Engineer: The target is an acyl-CoA thioester hydrolase from Micrococcaceae.

Target sequence: MPETTFVNRLRVRYHETDPQRFVFNSRYLEYADVSMAEYFRDLGWSYPELLDLDFDPSVVRTAINYLRPIYLDDLMDIEVCCTRVGTSSFTLAFSFMVAGEQACNIESVYVNVNPVTGTSRPIPEAIAQRIQASRLQPVSAAGEVETNEN

Starting minibinder: SGEERIRELEQEIAEVAARANREMRSGKFKSLEEALEYVMEVLDQVQALFREQGLNLLNYFVVSILREEFDLGEGTPDVSLTFTPREEYLRRHQ

The predicted pose of the binder on its target:
């Protein structure tokens, strides 16, 4: 069953690269953070709205594979999908596509943490339902997801 | 001579990776952010070694970082850094 894929398209900017014009390795995690926020915005919430709903996920596991360099001025299509959603945790997979090839993949497990107690808390029902619905939807027809998979 | 340079770089990578993994197991890093920052600095160092030879690390290796936190930020982060020759990685992930 294909998982619903959200795409965040970003162009690599000059300050994001080293003198050899490819992206600094730490920037990929920043791109993933931005793409996670955009994924939830696409589901219906800005990050401040998520915080107001007692949803402030923290990363507890990350797997990163750097496969190919990404260069200055490349267009990155960062595909985001949720591969698992539990009571207090969920997993997002990020695929960095450049010119039709995967340059990096990141898988991150998030836990909704209570910032006062430092312990896990359930994902709010409305958010969990939207995440789960996005997993069960067929991959959208072209007009609904603006991807760079041209 | 190009093959000798790659073999020498492979040896340097192995030494850098071994040291980095010992540092990560030493207990000196108390958060995911600290451990990831260190690993990224190590990766930048390795990439610079290839750059000095006019090469790009990712043309030869897939770089993998795995991080796991057992106690929601209380325990020592379990972080590993691995350099896998590209052909080996592709075979394993068929």
């Amino acid at each position: 069953m294909p998982e619903t894929t959200f795409v965040n398209r970003l162009r690599v900017r000059y300050h994001e690269t080293d003198p050899q014009r490819f992206v600094f390795n730490s920037r990929y995690l920043e791109y993933a953070d931005v793409s996670m926020a955009e994924y939830f915005r696409d589901l219906g919430w800005s990050y401040p709205e998520l915080l107001d709903l007692d949803f402030d996920p923290s990363v507890v596991r990350t797997a990163i594979n750097y496969l190919r360099p990404i260069y200055l001025d490349d267009l990155m299509d960062i595909e985001v999908c949720c591969t698992r959603v539990g009571t207090s945790s969920f997993t997002l997979a990020f695929s960095f596509m450049v010119a039709g090839e995967q340059a990096c993949n990141i898988e991150s497990v998030y836990v909704n943490v209570n910032p006062v107690t430092g312990t896990s808390r359930p994902i709010p029902e409305a958010i969990a339902q939207r995440i789960q619905a996005s997993r069960l939807q067929p991959v959208s027809a072209a007009g609904e997801v603006e991807t760079n998979e041209n | 001579s190009g093959e000798e340079r790659i073999r020498e770089l492979e040896q340097e990578i192995a030494e850098v990776a071994a040291r980095a993994n010992r540092e990560m197991r030493s207990g000196k890093f108390k958060s995911l952010e600290e451990a990831l920052e260190y690993v990224m600095e190590v990766l930048d160092q390795v990439q610079a070694l290839f750059r000095e030879q006019g090469l790009n690390l990712l043309n030869y290796f897939v770089v993998s970082i795995l991080r796991e936190e057992f106690d929601l930020g209380e325990g020592t982060p379990d972080v590993s850094l691995t350099f896998t020759p590209r052909e080996e990685y592709l075979r394993r992930h068929q």

Analyst: Every structure and outcome here is a prediction, and none comes from measurement.

Engineer: The first step is L32→S in the binder's second helix, where leucine only grazes target V59. What happens?

Analyst: Predicted affinity increases, and this becomes the current lead. Serine makes no lasting contact, while binder L36 gains target L29 and binder L72 loses target V111. The smaller residue may let the helix settle differently.

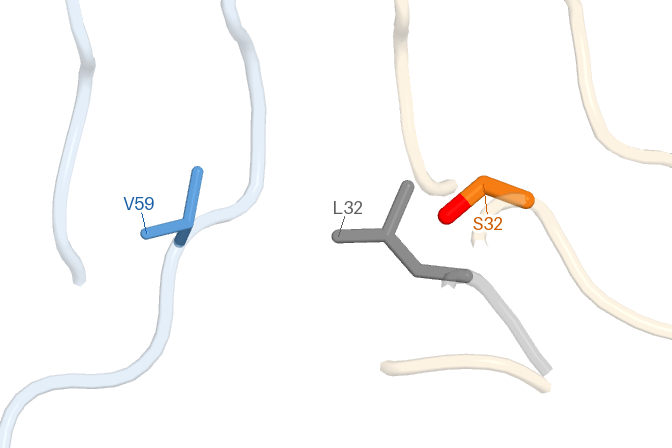
L32→S near target V59, with the old side chain gray, the new one orange and target residues blue. The close-ups each come from a single predicted structure, whose polar contacts are dashed; some don't hold up in repeat predictions, and the text doesn't count them.

Engineer: What about I65→K + R86→P? In the binder's strand, I65 pairs backbones with target I64 and packs against target I64 and Y66. R86, in the third helix, hydrogen-bonds to the backbone of target L67, near the like charge of target R68.

Analyst: Predicted affinity falls sharply, and no reliable binding position emerges. Burying lysine's charge could be costly, and proline could disrupt the helix, but their effects cannot be separated.

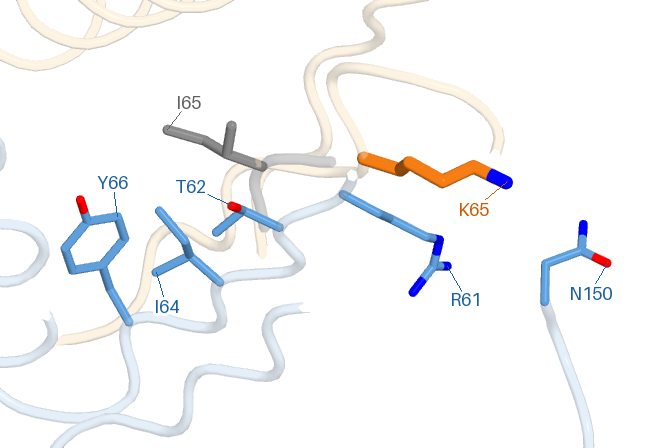
I65→K laid onto the earlier design's pose, near target R61, T62, I64 and Y66.

Engineer: And R51→H + S64→L? R51, in the second helix, rests against target Q20, and the strand's S64 hydrogen-bonds to target N65.

Analyst: The modelled interaction gets much weaker, and the binder shifts. H51 hydrogen-bonds to target D18 and touches target Q20 and F22. L64 gives up target N65 and pairs backbones with target T62, suggesting that the strand has slipped out of register.

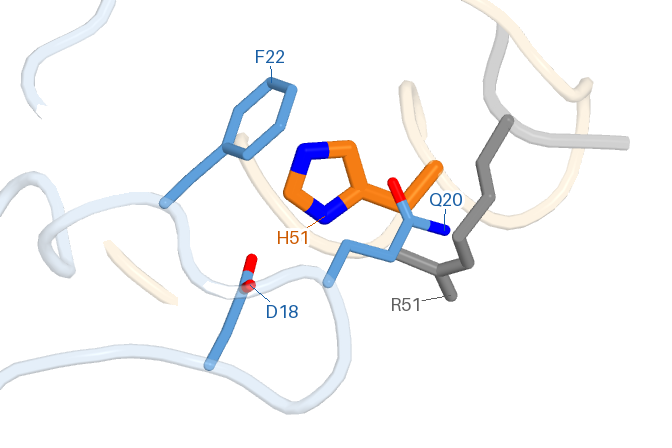
R51→H with target D18, Q20 and F22.

Engineer: Suppose that serine, with its bond to target N65, changes alone, as S64→H.

Analyst: Predicted affinity holds steady, so the current lead keeps serine. Histidine also bonds to target N65, which may be all this position needs.

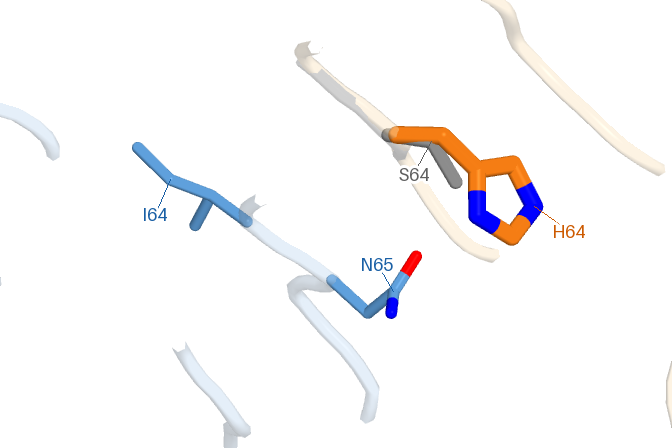
S64→H beside target I64 and N65.

Engineer: Along the binder's strand, L66 lies against target R61 and A63. What does L66→F do?

Analyst: Little change in affinity is expected. Phenylalanine keeps target R61 but loses A63, so the ring appears to add no useful packing.

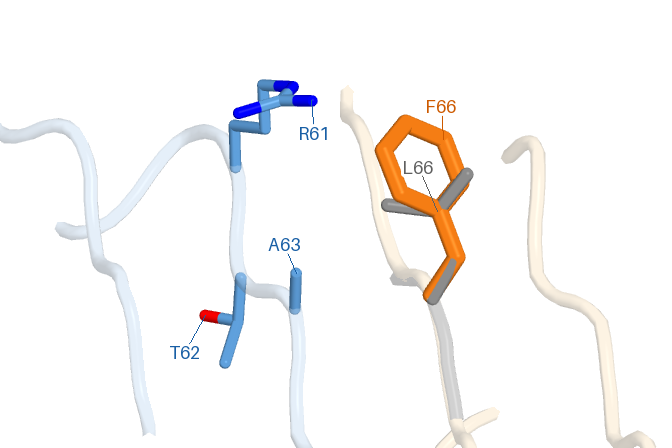
L66→F with target R61, T62 and A63.

Engineer: Next is N56→Y + F61→H. The binder's loop residue N56 touches target P69, and its strand residue F61 just brushes target Y66.

Analyst: This pair is expected to reduce affinity greatly. Y56 contacts target F22 and P69, while H61 skims target I64 and N65. The binder moves, and its Q47 loses a hydrogen bond to target N25. Either added loop bulk or the loss of a hydrophobic ring might unsettle it.

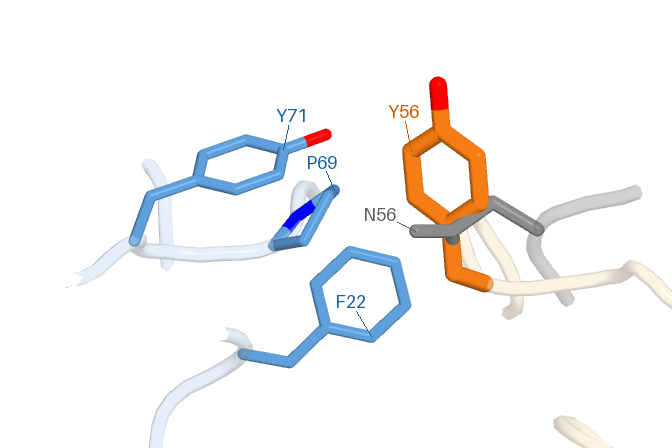
N56→Y with target F22, P69 and Y71.

Engineer: How about V62→I, where the strand's valine meets target L67?

Analyst: The modelled interaction is about as strong as before. Isoleucine meets the same leucine, and either branched hydrophobic side chain seems sufficient.

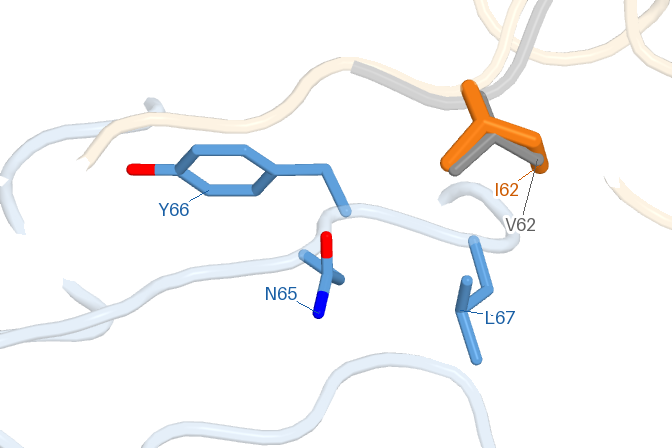
V62→I near target N65, Y66 and L67.

Engineer: Binder R51 leans on target Q20. What comes of R51→Q?

Analyst: Predicted affinity hardly moves. Glutamine still contacts target Q20, so that contact probably needs no positive charge.

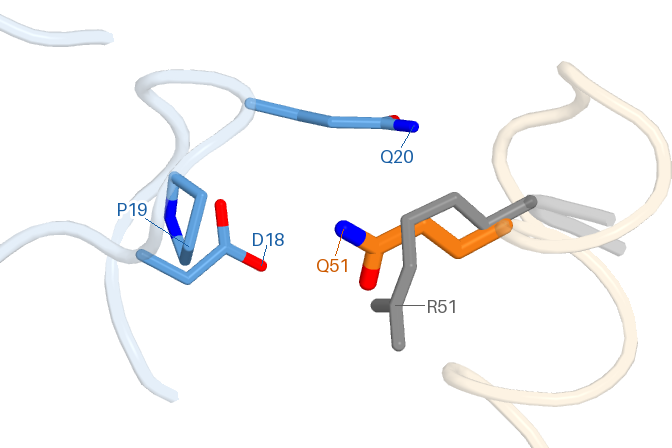
R51→Q with target D18, P19 and Q20.

Engineer: L43→K replaces a second-helix leucine lying against target N25 and Y66. How does it fare?

Analyst: It comes out level in predicted affinity. Lysine keeps both contacts and hydrogen-bonds to target N25, while binder Q47 loses its bond to that residue. Lysine's carbon chain may stand in for leucine, with one hydrogen bond traded for another.

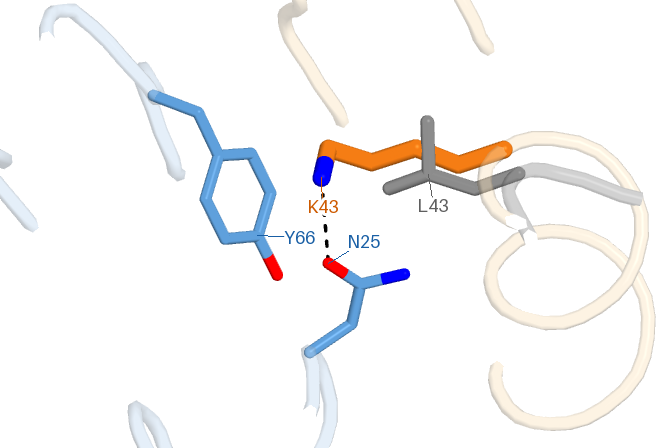
L43→K beside target N25 and Y66.

Engineer: What if R51→E reverses the charge of the arginine touching target Q20?

Analyst: Expected affinity stays much the same. Glutamate touches target Q20 and F22 but lies near the negative target D18. Extra packing may offset repulsion, or this position may simply be permissive.

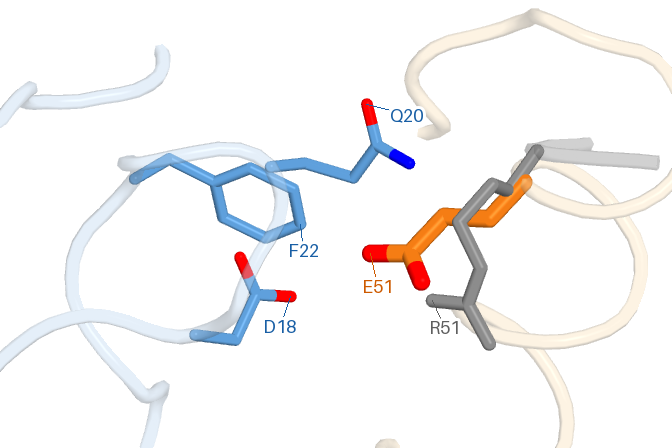
R51→E with target D18, Q20 and F22.

Engineer: Now R67→K + Y89→L. The strand's R67 pairs backbones with target T62 and packs against it, while Y89, in the third helix, contacts target L67.

Analyst: Predicted affinity decreases. K67 keeps the backbone bond without the packing, and L89 has no lasting hold on the target. Either loss could be responsible.

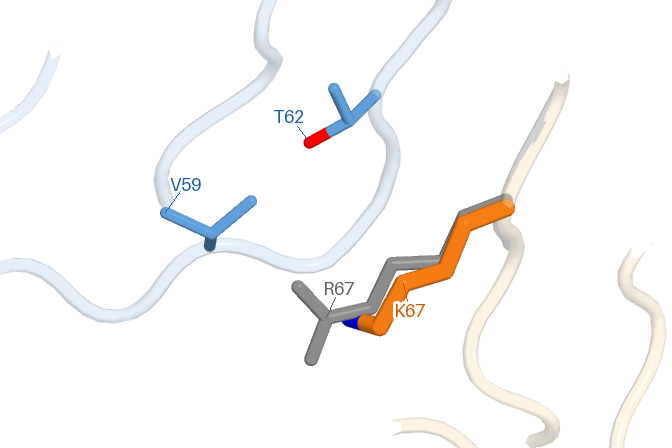
R67→K near target V59 and T62.

Engineer: D44, in the binder's second helix, hydrogen-bonds to target N25. What about D44→N?

Analyst: The modelled interaction is essentially unchanged. Asparagine makes the bond too, so the charge looks dispensable.

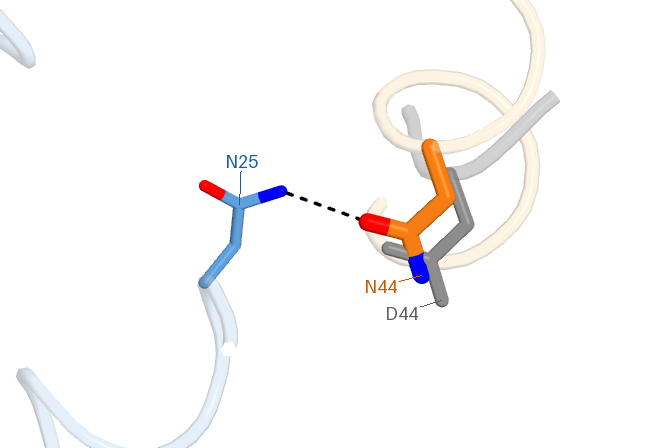
D44→N beside target N25.

Engineer: Take E69→I + L72→Y. The strand's E69 pairs backbones with target V60 and rests against it, and L72, in the following loop, touches target T119.

Analyst: Predicted affinity is similar, so the current lead still carries only L32→S. I69 preserves both interactions with target V60. Y72 reaches target V60, V113 and G118 instead of T119, while binder R67 stops packing against target T62. The contacts seem to be rearranged without net benefit.

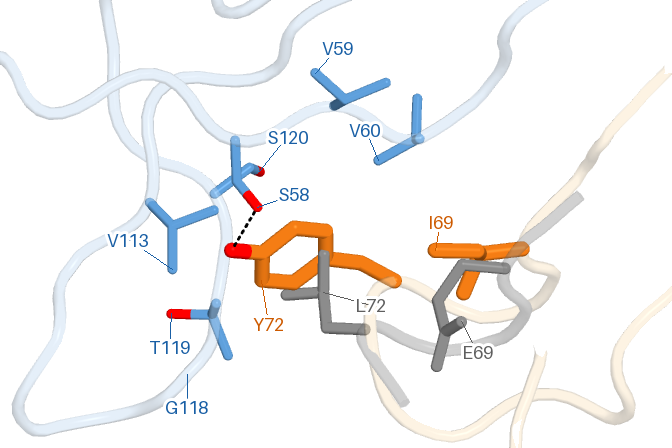
E69→I + L72→Y with target V60, V113, G118 and T119.

Engineer: What follows from M40→A + R67→V? M40, in the second helix, sits against target N25, S26 and L29. Binder R67 has its backbone bond and packing with target T62.

Analyst: Predicted affinity rises, and both replacements join the current lead. V67 retains the backbone bond. A40 now touches target F24, as does binder L43, which leaves target N25 and Y66. Binder L58 gains target F22, and binder L36 loses target L29. Alanine may let the helix approach the aromatic rings, and valine generally suits a strand, but neither replacement is tested alone.

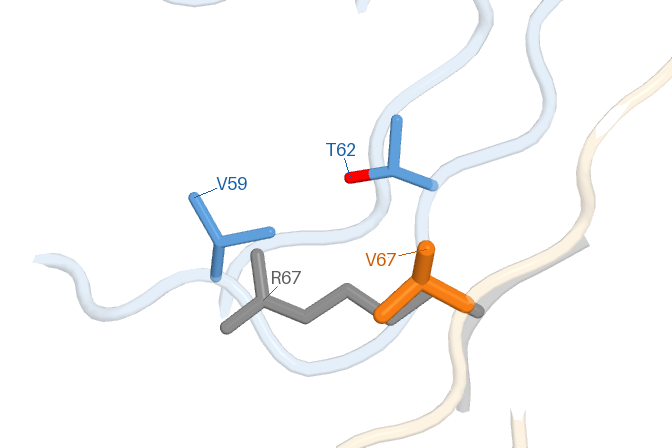
R67→V near target V59 and T62.

Engineer: On that design, consider S64→H + E69→M. The serine bonds to target N65, and the glutamate has backbone pairing and packing with target V60.

Analyst: The modelled interaction gets weaker. H64 bonds to target N65 and the backbone of target I64, while M69 keeps only the backbone pairing. Binder Q47 and L58 both lose target F22, which may contribute. Histidine is neutral in the earlier design, but with a different background here, that does not establish methionine as the cause.

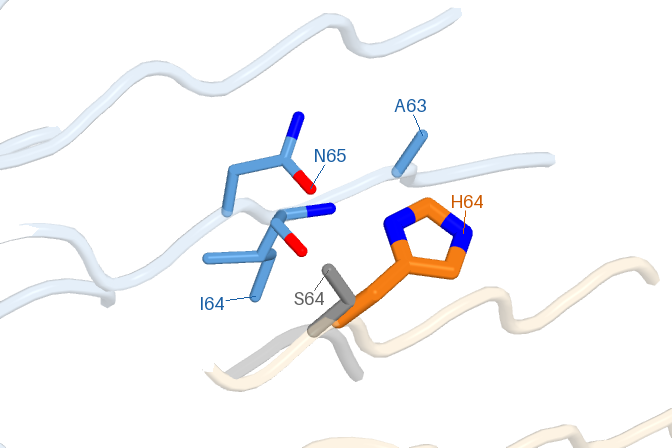
S64→H with target A63, I64 and N65.

Engineer: The binder's L72 now rests on target V113 and G118. What does L72→A give?

Analyst: It is expected to reduce affinity. Alanine holds neither contact, probably because it is too short to reach this patch.

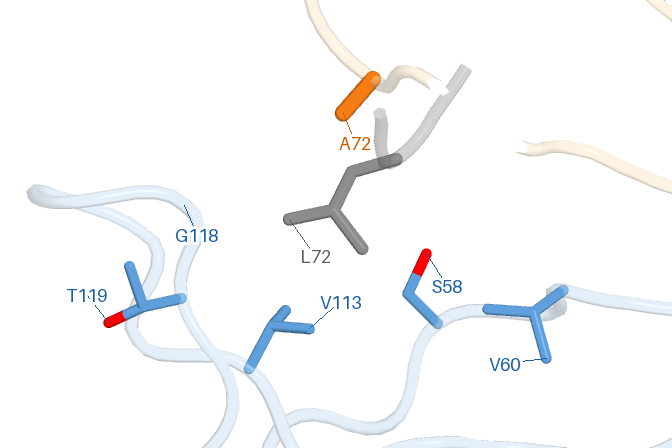
L72→A near target V60, V113, G118 and T119.

Engineer: And G2→I, in the binder's first helix, where glycine has no lasting contact with the target?

Analyst: Predicted affinity falls. Isoleucine makes none either, yet binder Y89 loses target N65, L67 and N105. Local contacts do not explain this distant effect.

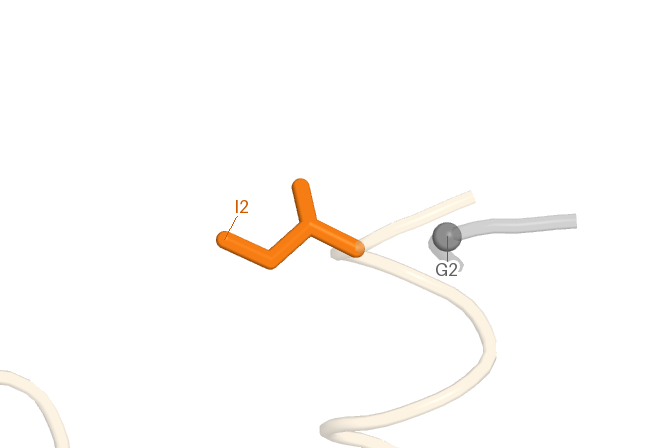
G2→I, with no target residue close enough to be drawn.

Engineer: Which design is best overall?

Analyst: The one carrying L32→S + M40→A + R67→V. Its predicted affinity is far above the starting design's, and its interface is modelled with confidence.

Final sequence: SGEERIRELEQEIAEVAARANREMRSGKFKSSEEALEYVAEVLDQVQALFREQGLNLLNYFVVSILVEEFDLGEGTPDVSLTFTPREEYLRRHQ

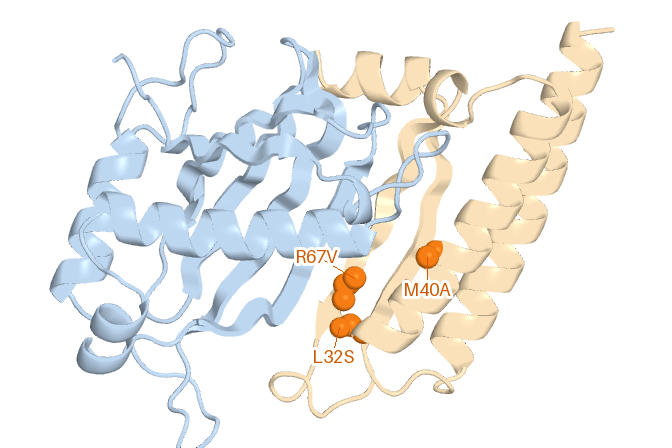
The final complex, with the target pale blue, the binder pale orange and side chains that differ from the start as orange spheres.

Engineer: So what does this target want from a binder?

Analyst: The predictions favor a strand that pairs with the target's backbone, joining binder positions 63, 65, 67 and 69 to target Y66, I64, T62 and V60. Along it, they favor a hydrogen-bonding side chain at 64 for target N65 and hydrophobic ones at 62, 63, 65 and 66. Binder E68 adds a salt bridge to target R61, though no step tests it.

Around the strand, the favored design covers target F24 with binder A40, L43 and I65, and target F22 with binder Q47 and L58. It has serine at 32, alanine at 40 together with valine at 67, a bulky side chain at 72 for target V113 and G118, and tyrosine at 89 for target N65, L67 and N105. Binder positions 44 and 51 tolerate the polar replacements tried singly.

The predictions argue against alanine at 72 and isoleucine at 2. They also disfavor R67→K + Y89→L and S64→H + E69→M, and most strongly the pairs that displace the binder or leave its position uncertain: I65→K + R86→P, R51→H + S64→L and N56→Y + F61→H.